The target was the killer suppression protein HigA from Pseudomonas.

Target sequence: MSLDISYSDKKLRNICEKESVAKRHFPLAVVRTLHRRIDDICAADDLFDLPVTLDFLSRIPPGSFSIALSEGYSALFCAVDQKMPTDVHGNVNWQMVRRIKLVEISRDA

Starting nanobody, numbered sequentially along the chain: DVQLVESGGGLVQPGGSLRLSCAASESNFFIYAMAWYRQGPGEQRELVAVILSKDIIYYADSVKGRFTISRDNAKNMVYLLMSNLRPEDTAVYYCNRLRGGPWGQGTQVTVSS

Folding the sequences together gives this model.
């Protein structure tokens, strides 16, 4: 099984799929890191296969995490599995999440 | 940072409706998850509604079924349609990125008979 990624907006998908589009919105270093992370996601079986630290944002519904990019930027994802995997306490079981949606790319405040 | 201007507030009777608007100054508005917050007299600012995408929306329990958040990325706008308003909805309403940023001045909503 592998991770499945979707995008909140067509323009955001284009940024993630095309370097020429992404360079219009972000510094080159951020673009290269972003595209490397998308490649990592496409190759991973689950979130903990990723070669980066995930910042889980437990209070942002429906369950979100961010991945650092370069130059203070980060990408915000949410879990979008049809049936949300939860642990015995009702928290998202992130190791079992298989569907994620990219919802934001921004510089950290 | 994104500059945000809230508008559409006013005085309305209980049971009435208002539509709040949030205008963003940035042309890349589509890259932000957005939210509405409110702050009542003597209260802390609280999250009212979140829009992560057109299909992923969250509401605070106190407003479910009465408020509708939406966005128009082409116009760099976020909206909050408030229906069946109650006196306890009286507050200054703010929009912001979900992950934070500078606050605008907000827009006052007063629900009074």
């Amino acid at each position: 099984m592998s991770l499945d990624i979707s995008y909140s907006d067509k323009k955001l998908r284009n940024i993630c799929e095309k370097e020429s589009v992404a360079k219009r919105h972000f510094p080159l270093a951020v673009v290269r890191t972003l595209h490397r992370r998308i490649d990592d996601i496409c190759a991973a079986d689950d979130l903990f296969d990723l070669p980066v630290t995930l910042d889980f944002l437990s209070r942002i519904p429906p369950g979100s995490f961010s991945i650092a990019l370069s130059e203070g930027y980060s990408a915000l994802f949410c879990a979008v599995d049809q049936k949300m995997p939860t642990d015995v306490h009702g928290n998202v079981n992130w190791q079992m999440v298989r569907r994620i949606k990219l919802v934001e790319i921004s510089r950290d405040a | 940072d994104v500059q945000l201007v809230e508008s559409g507030g006013g005085l309305v009777q209980p049971g009435g409706s208002l539509r709040l608007s949030c205008a963003a100054s940035e042309s890349n508005f589509f890259i932000y998850a957005m939210a509405w917050y409110r702050q009542g007299p003597g209260e802390q600012r609280e999250l009212v509604a979140v829009i992560l995408s057109k299909d992923i929306i969250y509401y605070a329990d106190s407003v479910k079924g009465r408020f509708t958040i939406s966005r128009d990325n082409a116009k760099n706008m976020v909206y909050l349609l408030m229906s069946n308003l109650r006196p306890e909805d009286t507050a200054v309403y703010y929009c912001n990125r979900l992950r934070g940023g500078p606050w605008g001045q907000g827009t006052q909503v007063t629900v009074s008979s």

All structures and outcomes described here were computed from models of the interface, and none was measured.

## Mutant 1: L52I and Y58D

The CDR2 swaps L52I and Y58D weakened the modelled interaction, leaving the starting design as the incumbent. Leu52 had packed against target Cys78 and Val103, and Tyr58 against target Pro61. The mutant could not be placed reliably. Reshaping one nonpolar side chain and replacing a ring with a charge may each have spoiled the fit to this hydrophobic patch.

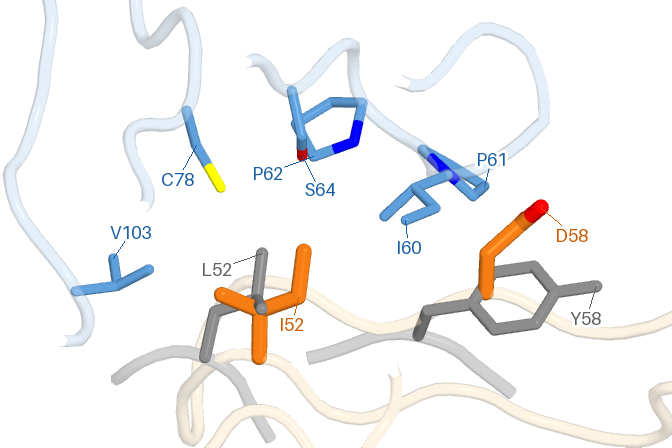
L52I and Y58D near target Pro61, Cys78 and Val103, with old side chains gray, new ones orange and target residues blue. Dashes in these pictures mark polar contacts in a single prediction; the text goes by what most predictions agree on, which may be fewer bonds.

## Mutant 2: I56L, Y58P and R99T

Combining I56L and Y58P in CDR2 with R99T in CDR3 scored about level with the incumbent, which stayed. Ile56 had rested on target Pro62 and Lys101, and Tyr58 on target Pro61, but their replacements only grazed the surface. Thr99 gave up arginine's contacts, including a salt bridge to target Asp108, for a hydrogen bond to target Glu104. That bond and new packing between binder Ser53 and target Lys101 may have offset the losses.

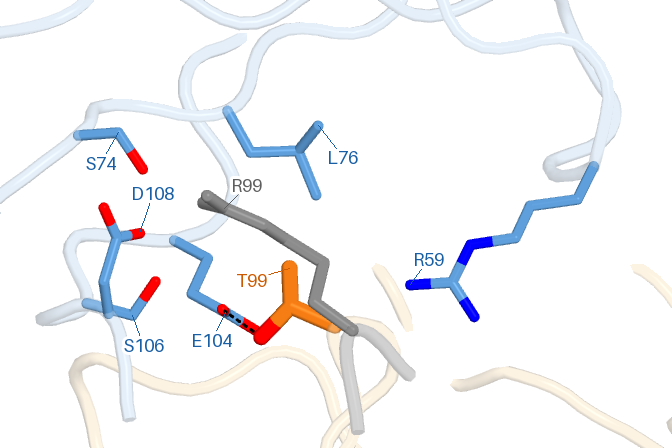
R99T with target Ser74, Leu76, Glu104 and Asp108.

## Mutant 3: S53L

S53L in CDR2 was predicted to destabilize the complex and was dropped. The small, polar Ser53 had sat against target Ser8. Leucine may be too bulky or too nonpolar for that spot, although no dependable model of its contacts emerged.

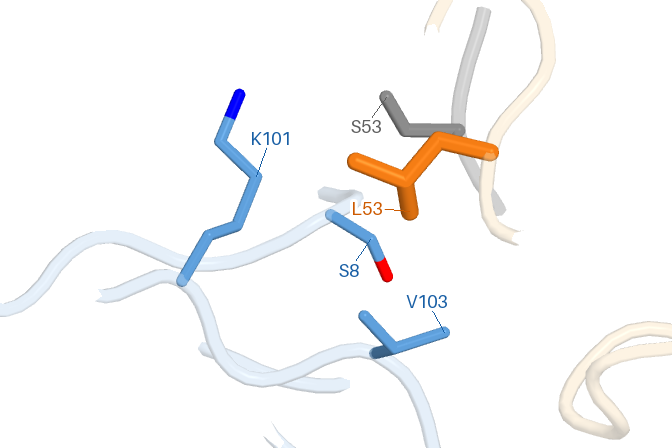
S53L beside target Ser8, Lys101 and Val103.

## Mutant 4: Y58P

On its own, Y58P scored far below the incumbent and was discarded. It removed the ring that lay on target Pro61, and the binding arrangement became uncertain. Proline also restricts the backbone, yet the same swap had been tolerated in mutant 2. Its cost therefore seemed to depend on the accompanying swaps, in a way the contacts did not explain.

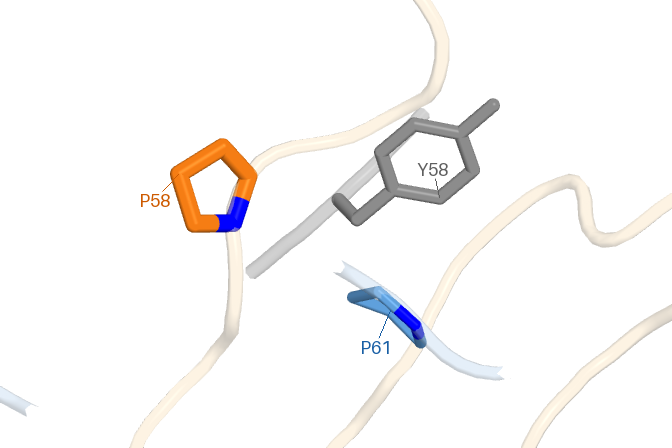
Y58P next to target Pro61.

## Mutant 5: F30Y, A33K and L52Q

With F30Y and A33K in CDR1 and L52Q in CDR2, the modelled interaction became much weaker, and the incumbent held. Phe30 had nestled among target Asp9, Lys11, Leu12, Ile15 and His25, while the backbone of Ala33 hydrogen-bonded to target Glu104. All three swaps added polarity, including at Leu52's hydrophobic contact with target Val103. That may have disrupted packing, but the new contacts were unresolved and no single swap could be blamed.

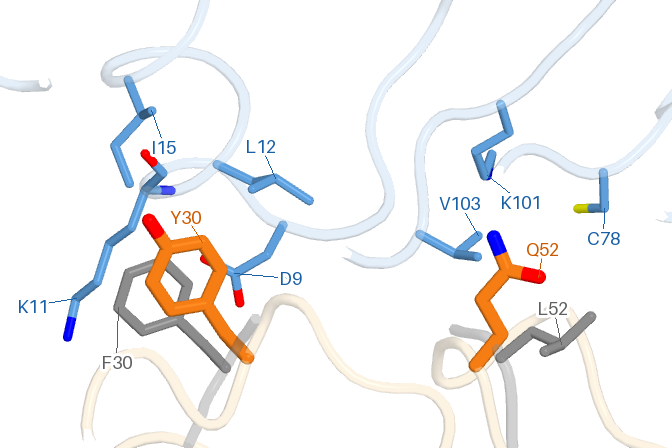
F30Y and L52Q laid onto the earlier design's pose, near target Leu12, Ile15, Cys78 and Val103.

## Mutant 6: N28T, L52W and S53W

The mutant carrying N28T, L52W and S53W scored below the incumbent and was set aside. Asn28 in CDR1 had hydrogen-bonded to target His25, while Leu52 and Ser53 had touched target Val103 and Ser8, respectively. Two adjacent tryptophans plausibly crowded this site, though the model was too uncertain to show it.

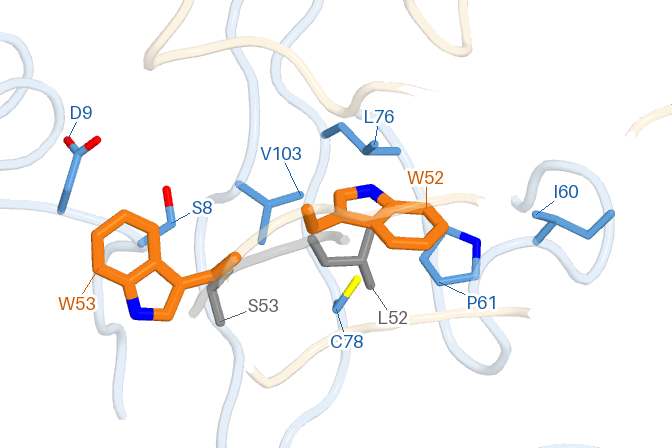
L52W and S53W with target Ser8, Cys78 and Val103.

## Mutant 7: S53N

S53N made the modelled interaction far weaker and was not kept. No reliable arrangement showed what became of the contact with target Ser8. Since polar asparagine and nonpolar leucine had both fared poorly, polarity alone could not explain the preference for serine, and size or shape probably mattered.

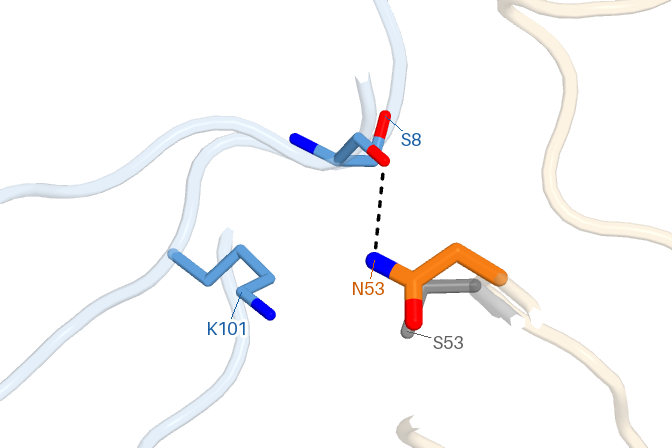
S53N near target Ser8 and Lys101.

## Mutant 8: N28I

Predicted stability was essentially unchanged by N28I, so the incumbent remained. The hydrogen bond to target His25 disappeared, isoleucine found no lasting partner, and binder Phe30 also lost touch with that histidine. The original bond apparently contributed little, perhaps because water competes for such polar groups.

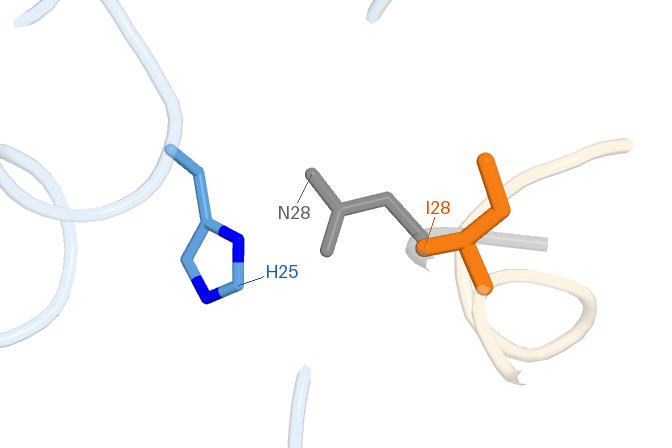
N28I beside target His25.

## Mutant 9: N28S, F30Q and R97E

Together, N28S, F30Q and R97E were predicted to destabilize the complex greatly, and none was retained. Arg97 in CDR3 had only brushed the target's C-terminal end, and Asn28's bond to target His25 had already seemed dispensable. Losing the Phe30 ring from target Leu12 and Ile15 was thus a plausible cause. However, the mutant had no trustworthy placement, and the charge reversal at position 97 could also have mattered.

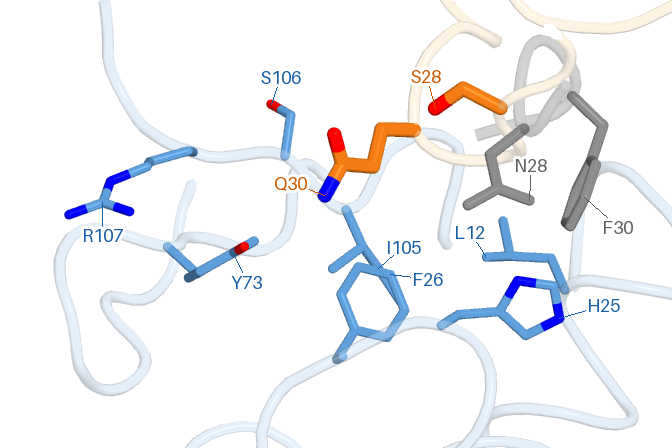
F30Q and N28S laid onto the earlier design's pose, with target Leu12, His25 and Phe26.

## Mutant 10: N28H

N28H scored on a par with the incumbent and was not adopted. Histidine preserved the hydrogen bond to target His25 and added packing against it. An extra contact in a model need not bring a net gain.

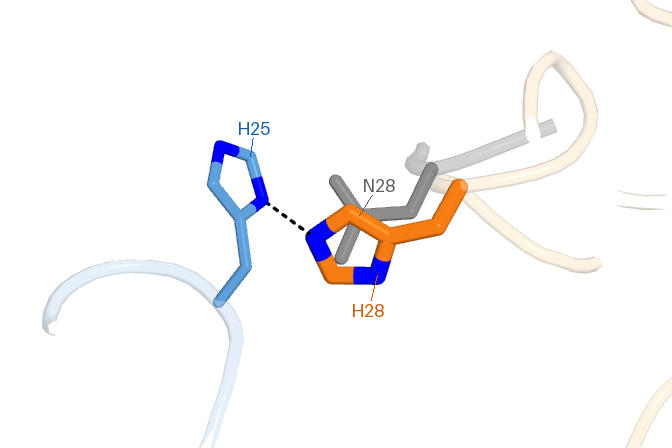
N28H next to target His25.

## Mutant 11: I31V, Y32F and L52I

A much weaker modelled interaction followed from I31V, Y32F and L52I, leaving the incumbent in place. In CDR1, Ile31 had packed against target Leu12 and Phe26 and made a backbone hydrogen bond with target Ile105, while Tyr32 lay on target Glu104 and Ser106. The new contacts could not be established. L52I, facing target Cys78 and Val103, was shared with mutant 1, which made it a suspect without isolating it. Even conservative swaps can be costly in combination.

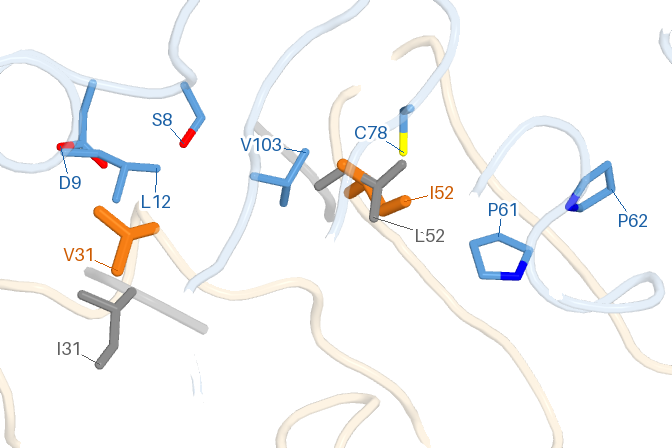
I31V and L52I with target Leu12, Cys78 and Val103.

## Mutant 12: N28L

N28L strengthened the modelled interaction, and this mutant became the incumbent. Leucine packed against target His25 in place of the hydrogen bond. Elsewhere, binder Ala33 gained packing on target Glu104, while binder Phe30, Tyr32 and Arg99 lost packing on target His25, Glu104 and Leu76, respectively. Isoleucine had brought no gain here, so hydrophobicity alone seemed insufficient. Leucine branches farther from the backbone, which may have suited the histidine ring better.

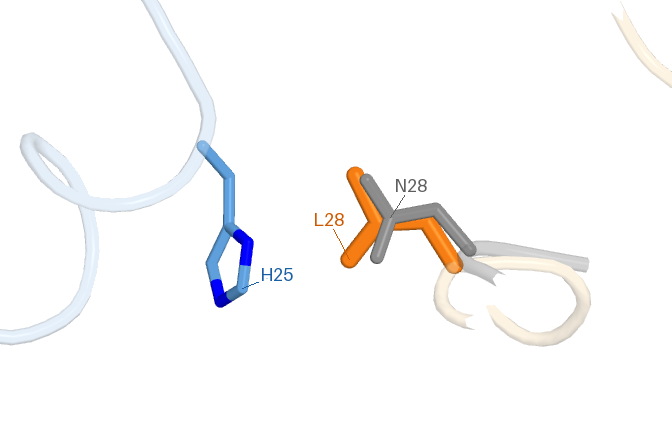
N28L alongside target His25.

## Mutant 13: Y32H, L98F and R99F

Adding Y32H in CDR1 and L98F and R99F in CDR3 gave a mutant that scored below the new incumbent and was dropped. The nanobody shifted on the target. Arg99's hydrogen bonds to target Ser74 and Ser106 and its salt bridge to target Glu104 gave way to broad phenylalanine packing, including on target Leu76, Cys78 and Val103. Position 32 left target Ser106 and hydrogen-bonded to target Asp9, while position 98 left target Pro61 and made only glancing contacts.

Binder Arg97 picked up a salt bridge to target Glu104, but binder Leu28 and Phe30 both lost packing. The new contacts apparently did not repay what the shift had cost.

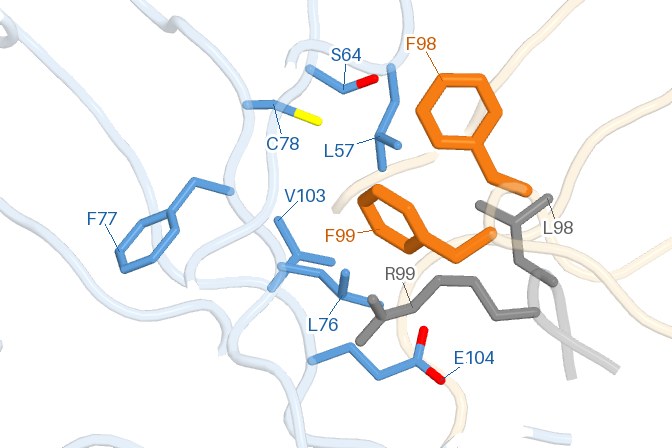
R99F and L98F among target Leu57, Ser64, Leu76, Cys78 and Glu104.

## Mutant 14: I31L, S53D and Y58F

The modelled interaction was about as strong as before with I31L, S53D and Y58F, so the incumbent stood. Leu31 kept the backbone bond to target Ile105 and packing on target Phe26, but lost target Leu12. Phe58 lay on target Pro61 and Pro62, where the incumbent's tyrosine had touched only the latter.

Asp53 retained the contact with target Ser8 and formed a salt bridge to target Lys101. This pairing may explain why aspartate was tolerated when similarly sized asparagine was not, although the other swaps could have compensated.

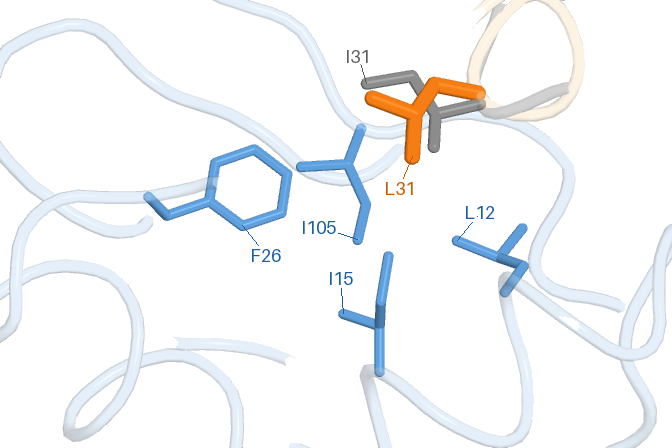
I31L with target Leu12, Ile15, Phe26 and Ile105.

## Mutant 15: L28N, F30H and S53R

L28N, F30H and S53R were predicted to destabilize the complex severely and were rejected. They removed leucine from target His25, put a more polar ring where Phe30 had met target Leu12 and Ile15, and introduced a long, positive side chain near target Lys101. Any of these could have hurt, and the model gave no reliable contacts to distinguish them.

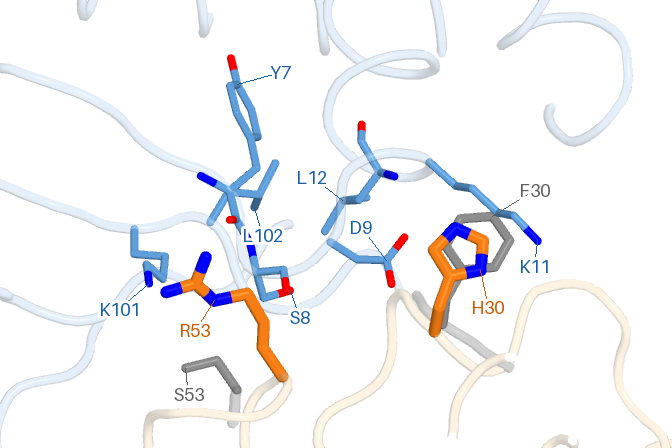
F30H and S53R laid onto the earlier design's pose, near target Ser8, Asp9, Leu12 and Lys101.

## Mutant 16: R97K and L98F

The CDR3 pair R97K and L98F scored above the incumbent, and both were carried forward alongside N28L. Leu98 had packed only on target Pro61, whereas Phe98 reached target Ile60, Pro61 and Leu76. Lys97 made no persistent contact where arginine had merely skimmed the target. Fuller coverage of the hydrophobic patch was the likeliest explanation, though neither swap was tested alone. L98F had not made these contacts in the shifted complex of mutant 13, so its surroundings seemed to matter.

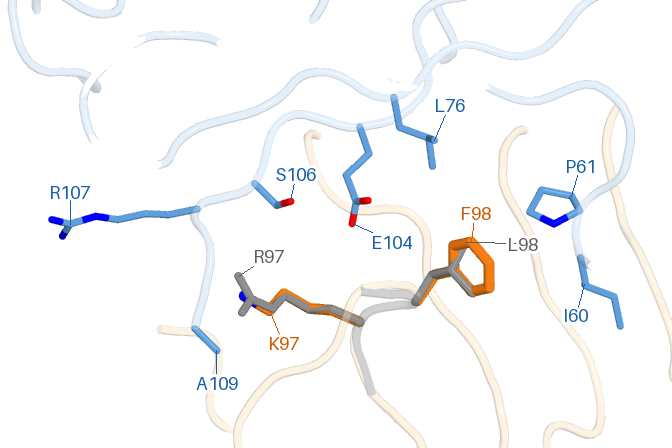
L98F and R97K with target Ile60, Pro61, Leu76 and Ser106.

## Mutant 17: L28N, I31V and K54P

The combination of L28N and I31V in CDR1 with K54P in CDR2 was predicted to stabilize the complex and became the incumbent. Restored Asn28 packed on target His25, as leucine had, and also hydrogen-bonded to its side chain and backbone. Val31 kept isoleucine's contacts with target Phe26 and Ile105. Pro54 lightly touched target Ser8, where lysine had lacked a steady partner. Binder Phe30 regained target His25, while binder Leu52 lost target Cys78.

Proline may have steadied CDR2, but the gain could be assigned only to the whole set, since both L28N and I31V had also appeared in much lower-scoring mutants.

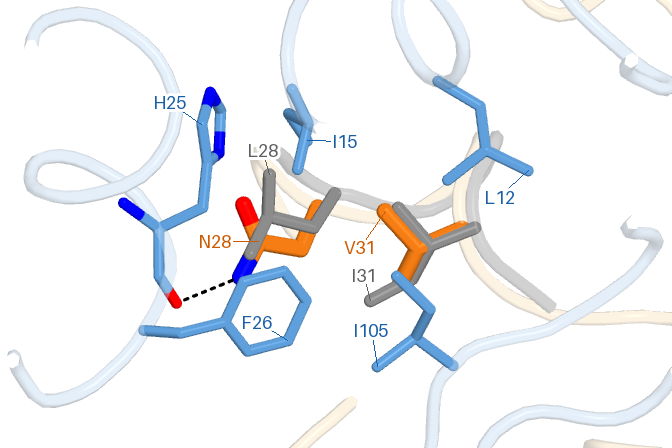
I31V and L28N near target His25, Phe26 and Ile105.

## What the predictions favor

Mutant 17 was the best design overall and scored far above the start, with a moderately confident predicted interface. It carried I31V, K54P, R97K and L98F, with position 28 back to asparagine.

Final sequence: DVQLVESGGGLVQPGGSLRLSCAASESNFFVYAMAWYRQGPGEQRELVAVILSPDIIYYADSVKGRFTISRDNAKNMVYLLMSNLRPEDTAVYYCNKFRGGPWGQGTQVTVSS

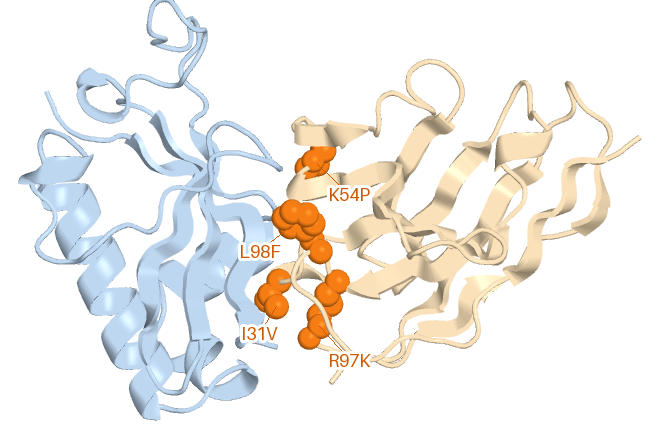
The whole final complex, with the target pale blue, the binder pale orange and side chains that differ from the start as orange spheres.

In CDR1, the predictions favored phenylalanine at position 30 against target Leu12 and Ile15, and an aliphatic residue at 31 against target Phe26. The backbones of binder residues 31 and 33 bonded to target Ile105 and Glu104. Position 28 was more permissive, meeting target His25 through packing or hydrogen bonds depending on context.

In CDR2, they favored leucine at 52 on target Val103, serine at 53 (or possibly aspartate paired with target Lys101), and an aromatic ring at 58. In CDR3, they favored Phe98 over target Ile60, Pro61 and Leu76, with Arg99 making polar bonds to target Ser74, Glu104 and Ser106.

The clearest swaps to avoid were leucine or asparagine at binder position 53 and proline alone at 58. More polar residues at 30 and replacements for Leu52 also consistently accompanied weaker predicted binding, although these were tried only in combinations.